The target is a bacterial glutaredoxin, a small protein that carries out thiol–disulfide exchange. The site is a mostly helical surface with adjoining loops, and the binder is an antibody Fv, numbered sequentially along each chain.

Target: MAAPVVIYTSRTCPFCLRAESLLKGKGVAFERRPIWRFLPGGRTPLAERFGAEHTSVPQIVIGETHVGGCDELVALERSGRLDDLLTGG

Starting binder: VH: EVQLVESGAEVKKPGSSVKVSCKASGYTFSNYAMHWVRQAPGQGLEWMGGIFLIVDVAYYAQKFQGRVTITADESTSTAYMELSSLRSEDTAVYYCAREDLLVSIGMDVWGQGTTVTVSS VL: QSALTQPASVSGSLGQSVTISCTGTSSDVGDLVFVSWYQQHPGKAPNLMIYEDTRPSGVSNRFSGSKSGNTASLTISGLQAEDEADYYCSSPSRGEAHVFGGGTKLTVL

Predicted starting complex, target first:
Amino acid sequence: MAAPVVIYTSRTCPFCLRAESLLKGKGVAFERRPIWRFLPGGRTPLAERFGAEHTSVPQIVIGETHVGGCDELVALERSGRLDDLLTGG
Amino acid sequence: EVQLVESGAEVKKPGSSVKVSCKASGYTFSNYAMHWVRQAPGQGLEWMGGIFLIVDVAYYAQKFQGRVTITADESTSTAYMELSSLRSEDTAVYYCAREDLLVSIGMDVWGQGTTVTVSS
Amino acid sequence: QSALTQPASVSGSLGQSVTISCTGTSSDVGDLVFVSWYQQHPGKAPNLMIYEDTRPSGVSNRFSGSKSGNTASLTISGLQAEDEADYYCSSPSRGEAHVFGGGTKLTVL
């Protein structure tokens, strides 16, 4: 059973585009949760879920694991560990 | 064989537009990003923008926002870059370059370059 | 000029090693991630030499990349005449998918 994938993302963010491209290119279904980072309180969902240190986009969760941002996602793919997370293993 | 072939050289007048094409072959076009990079005579490389084909989003360098349009036709595996309101400073070689975001390869295949000359 | 700073030129003798630096100079590029290095000979398109610490197929093991803080380095060992070229680094910024350094001309003495 595939692990659920959520990405907190913004359309004006190059790192968000890279992360979404990686996930879609691997055939991963994911839920986008938009962040309006230029509005007052727009980053509140990130702070509430991940803490004050994780208010940048993207933020990626696979199953129950908070992966972090784009560079962490790419590092998992380059090490071969992303597929294990996606399958719950 | 993976190959990017660009359209031929162009001579343009100030104020006009140019549209450069980049035909891809030898790979699955839609799995890559396609970037446009220019180089003025004697100068360095300058990223203009790109299209992230997997998510169908074009994204532009701030310097070119409003003047550049990047599109693609997946049925012909061809990317396009159109630059408007040309001025003499836009005289350059224009490259297309693909990037594989899945395996972290960078811009691994480049077109041969298209020379655009803007003169009155 | 660029948010990535490279020396304008470096030189080395045949058989020696040289290192070309690439330093992030703005808050938009301060953490260098996904750094790539390109070699360009006159009249030719650029050629990818290094992505992070990975050499593409066909690139000599004389080329290596490293990173410390906001500075990335390309090291070329055992310099050969054909290494004489321009070298560019690239990294994404917060606002642009790629930013190039200003380029470094390598002269082999």

At the start, the heavy chain lies along the target helix bearing L17, R18 and S21, while the light chain covers target F15 and the stretch from C70 to R78. Every structure and outcome here is a computed prediction, not a measurement. Each mutant is made from, and compared with, the best design so far, called the incumbent.

Heavy-chain V103E puts an acid in CDR-H3, where the valine has no steady contact with the target. In the modelled complex, the mutant binds far less favorably than the incumbent. It has no reliable pose, though repulsion from nearby target E77 is a possible cause.

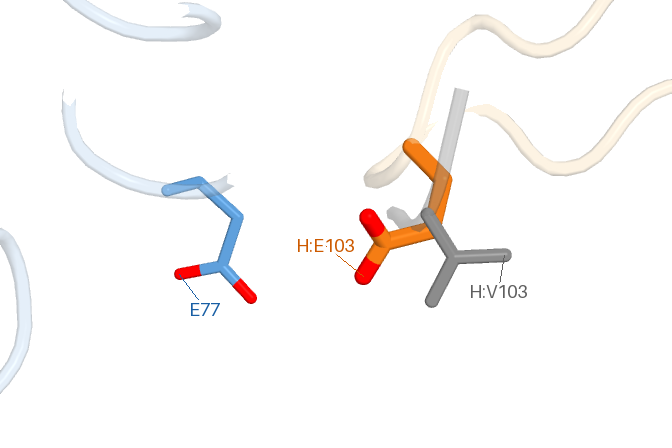
Heavy-chain V103E is laid onto the earlier pose near target E77, with the old side chain gray, the new one orange and the target blue. Throughout, dashed lines are the polar contacts of just the one model drawn; the text goes by what most predictions agree on, which may be fewer bonds.

Heavy-chain E99W replaces the glutamate that forms a salt bridge with target R18. Given this change, the binder is expected to bind far worse. No dependable pose emerges, plausibly because tryptophan is bulky and cannot balance the arginine's charge.

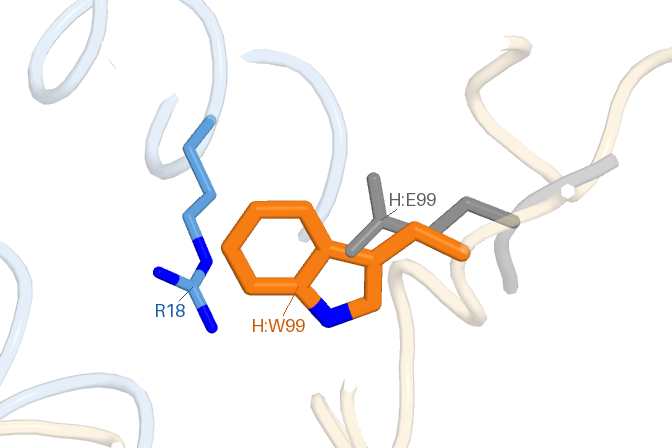
Heavy-chain E99W is shown with target R18.

Heavy-chain E99Y offers that same arginine a ring and a hydroxyl in place of the acid. The predicted bond with the target is far weaker than in the incumbent. The pose is uncertain, and a hydroxyl seems a poor substitute for a carboxylate.

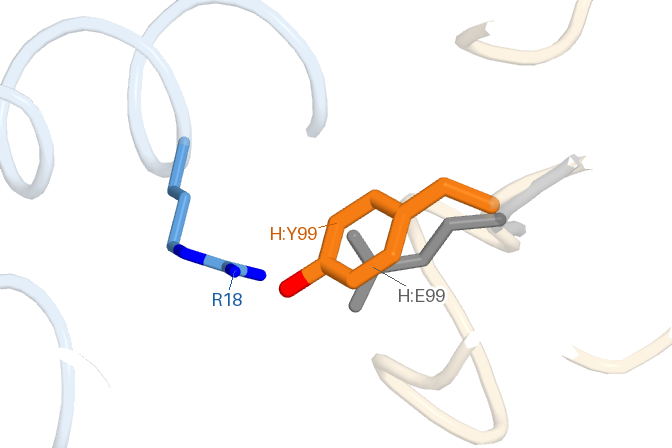
Heavy-chain E99Y is laid onto the earlier pose beside target R18.

Heavy-chain L102Y/light-chain A97Y replaces a leucine resting on target L22 and G25, and an alanine whose backbone hydrogen-bonds to target R18. In the computed complex, the mutant binds far less favorably. It cannot be placed with confidence, and either ring might be crowding the interface.

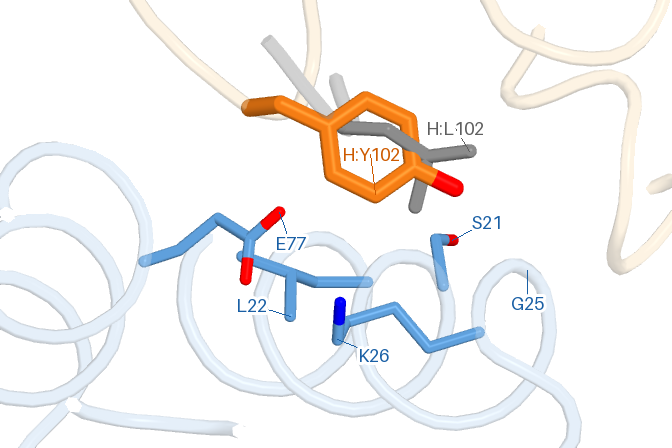
Heavy-chain L102Y is shown with target S21, L22, G25, K26 and E77.

Light-chain E52D/H98Y shortens an acid that grazes target R78 and enlarges a histidine that hydrogen-bonds to target R18. With these changes, the binder is predicted to bind far worse. The pose is unresolved, and the cost could come from lost reach, disturbance around R18, or both.

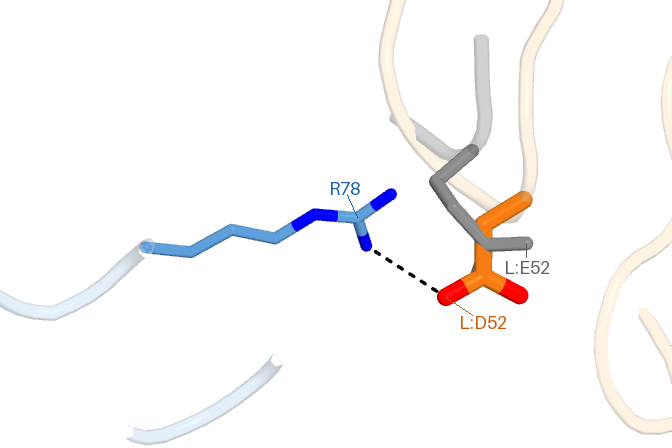
Light-chain E52D is shown with target R78.

Heavy-chain L101Y alters a CDR-H3 leucine lying against target R18 and S21. The modelled bond is far weaker than in the incumbent. No firm pose results, perhaps because the space against the helix is too tight for tyrosine.

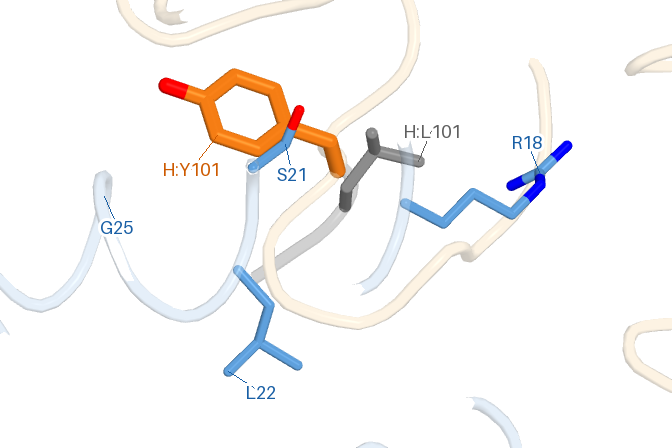
Heavy-chain L101Y is shown with target R18, S21, L22 and G25.

Heavy-chain E99N swaps the salt-bridge partner of target R18 for a small neutral amide. This mutant is predicted to bind far less favorably, and its pose is unreliable. Since large and small neutral replacements all fare badly, the likeliest common cause is the missing negative charge.

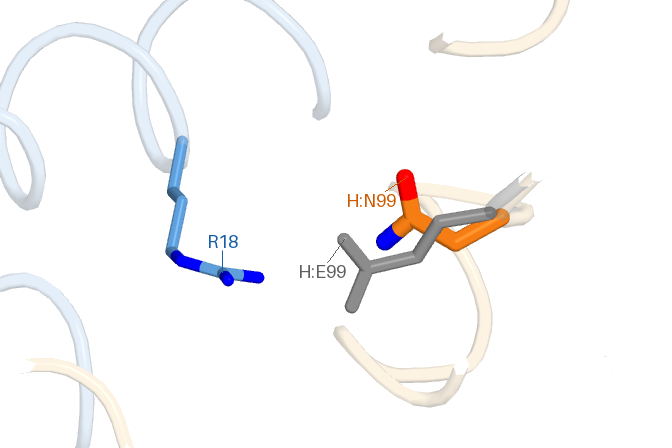
Heavy-chain E99N is laid onto the earlier pose beside target R18.

Heavy-chain L102N puts a polar group where leucine meets target L22 and G25. So changed, the binder is expected to bind far worse. There is no trustworthy pose, but asparagine is close to leucine in shape, which suggests that nonpolar character matters here.

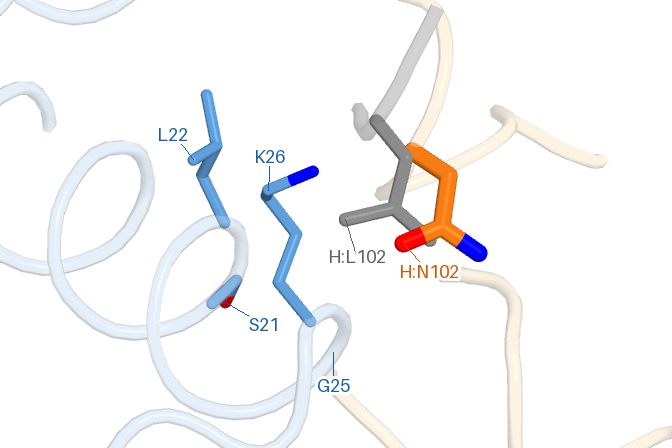
Heavy-chain L102N is laid onto the earlier pose near target S21, L22, G25 and K26.

Light-chain P92A removes a CDR-L3 proline ring that sits against target F15. The predicted bond is weaker than in the incumbent, and the pose is uncertain. Alanine probably covers less of the phenylalanine and leaves the loop more flexible.

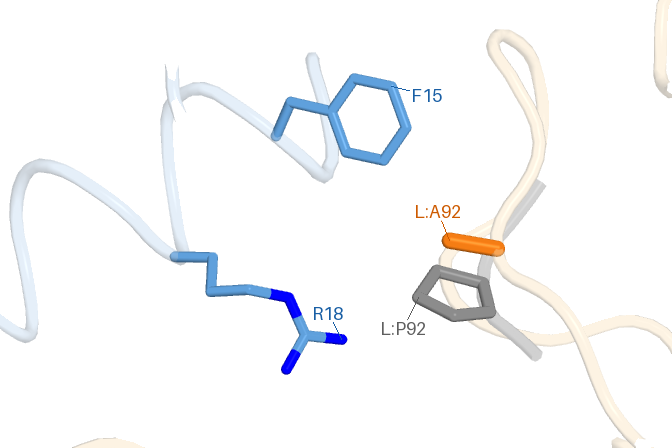
Light-chain P92A is shown with target F15 and R18.

Light-chain G95S adds a small side chain in the same loop, where glycine just brushes target P14. The mutant is predicted to bind more favorably, and it becomes the incumbent. The serine also only brushes P14, but light-chain P92 now meets target R18. Serine allows fewer backbone conformations than glycine, so it may help by settling the loop.

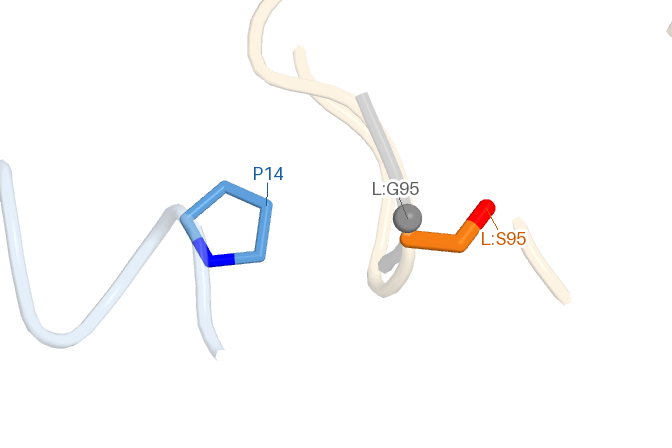
Light-chain G95S is shown with target P14.

Heavy-chain I54P alters a CDR-H2 isoleucine that leans on target K24. Given this change, the binder is expected to bind far better, and the proline is carried forward. It rests on target S21, while over in CDR-H3, heavy-chain V103 reaches target R78 and heavy-chain S104 hydrogen-bonds to target R18. Gains in another loop suggest that a stiffer CDR-H2 helps the whole heavy chain seat itself.

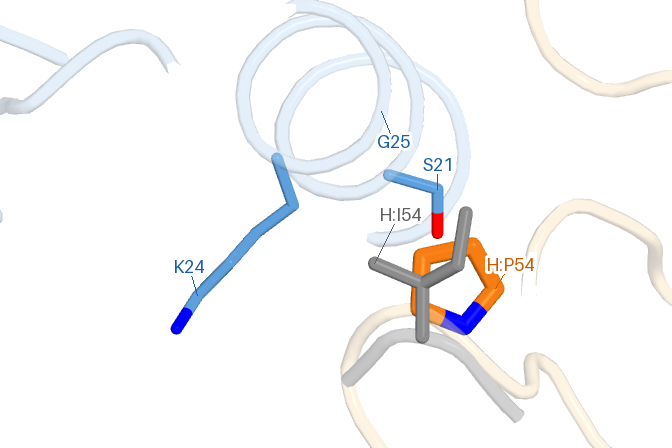
Heavy-chain I54P is shown with target S21, K24 and G25.

Light-chain R94M removes the charge from a residue in glancing contact with target P14, F15 and R37. The computed bond is far weaker than in the incumbent. Methionine skims those residues plus target T12 and C13, and heavy-chain S104 loses its hydrogen bond to target R18. The local contacts do not explain so large a loss, which may be indirect.

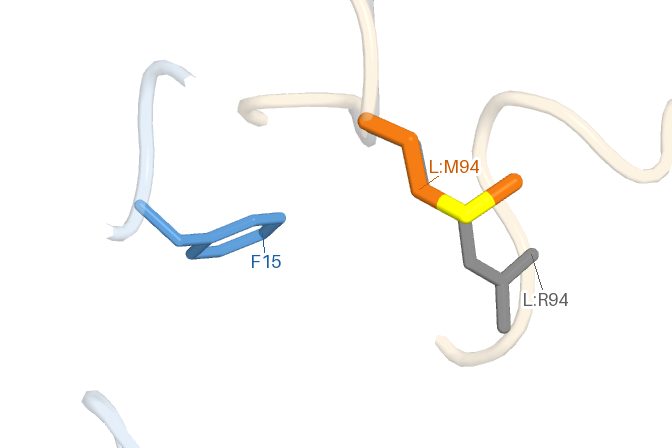
Light-chain R94M is shown with target F15.

Heavy-chain V55A trims a CDR-H2 valine that lies against target E20. In the modelled complex, the mutant binds far less favorably and has no dependable pose. Alanine may be too short to cover this part of the helix.

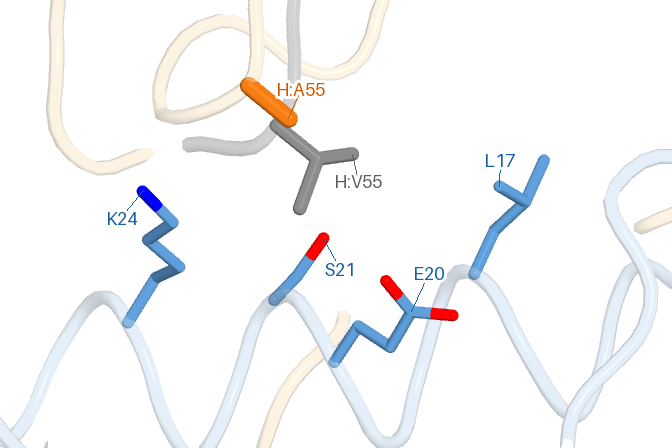
Heavy-chain V55A is laid onto the earlier pose near target L17, E20, S21 and K24.

Heavy-chain A33G removes a CDR-H1 methyl group that makes no steady target contact. With this change, the binder is predicted to bind worse. Glycine makes no steady contact either, although light-chain Y51 now meets target R78. The contacts do not account for the result, but glycine may loosen the antibody's own packing.

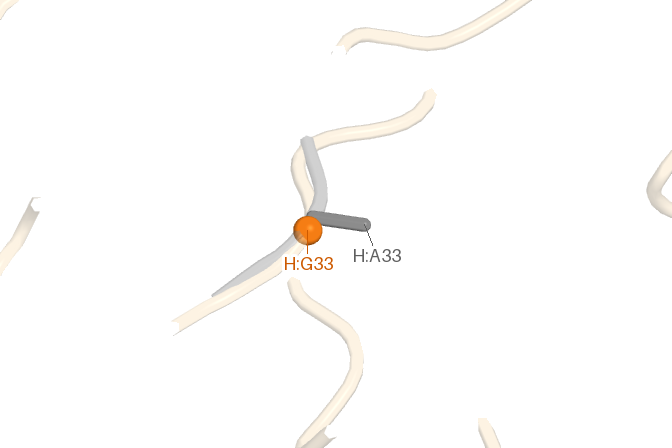
Heavy-chain A33G is shown with no target residue close enough to draw.

Heavy-chain V55I/S104M enlarges both the valine on target E20 and the serine hydrogen-bonded to target R18. The predicted bond is stronger, and this mutant becomes the incumbent. The isoleucine spans target L17, E20 and K24, and the methionine lies against target R18 and V74. Heavy-chain P54 also reaches target K24, and light-chain E52 forms a salt bridge with target R78. Broader nonpolar contact, including with the carbon stems of charged residues, plausibly outweighs the lost hydrogen bond, though neither change can be credited alone.

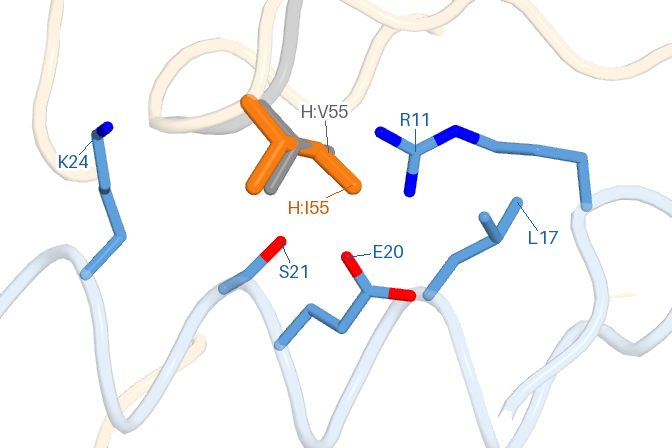
Heavy-chain V55I is shown with target R11, L17, E20, S21 and K24.

Heavy-chain P54N/light-chain R94E replaces the proline on target S21 and K24, and the arginine that skims target T12 through F15 and R37. The mutant is computed to bind far less favorably than the incumbent. The asparagine hydrogen-bonds to S21 and, through its backbone, to K24, the glutamate forms a salt bridge with R37, and heavy-chain L102 meets target G25. However, heavy-chain I55 leaves target E20, and light-chain E52 loses its bridge to target R78. New polar contacts may fail to repay the cost of shedding water or reshaping a loop, and either change could be responsible.

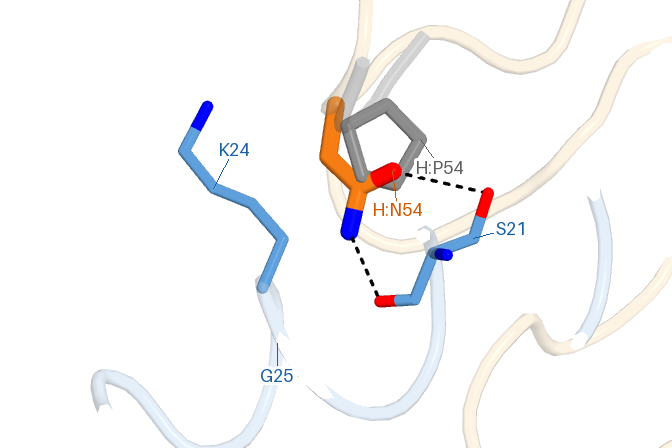
Heavy-chain P54N is shown with target S21, K24 and G25.

The best design overall carries light-chain G95S and heavy-chain I54P/V55I/S104M. It is predicted to bind far better than the start, with a confidently modelled interface.

Final binder: VH: EVQLVESGAEVKKPGSSVKVSCKASGYTFSNYAMHWVRQAPGQGLEWMGGIFLPIDVAYYAQKFQGRVTITADESTSTAYMELSSLRSEDTAVYYCAREDLLVMIGMDVWGQGTTVTVSS VL: QSALTQPASVSGSLGQSVTISCTGTSSDVGDLVFVSWYQQHPGKAPNLMIYEDTRPSGVSNRFSGSKSGNTASLTISGLQAEDEADYYCSSPSRSEAHVFGGGTKLTVL

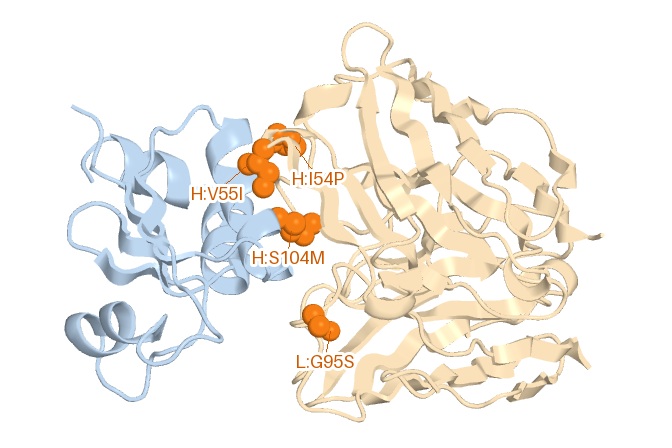
The whole final complex is shown with the target pale blue, the binder pale orange and the side chains that differ from the start as orange spheres.

The predictions favor a binder organized around target R18. Heavy-chain E99 supplies the negative charge, light-chain H98 and the backbone of light-chain A97 supply hydrogen bonds, and heavy-chain F52 and M104 and light-chain P92 enclose the side chain. Along the rest of that helix, they favor proline at heavy-chain 54, a branched aliphatic residue at heavy-chain 55, and leucines at heavy-chain 101 and 102.

Around this core, heavy-chain Y59 meets target T12, P14 and L17, light-chain V33, F34 and P92 cover target F15, and light-chain E52 pairs with target R78. Serine at light-chain 95 and arginine at light-chain 94 are preferred despite their faint contacts. The predictions argue against neutralizing heavy-chain E99, placing an acid at heavy-chain 103, a large ring at heavy-chain 101 or a polar residue at heavy-chain 102, and trimming heavy-chain 33, heavy-chain 55 or light-chain 92.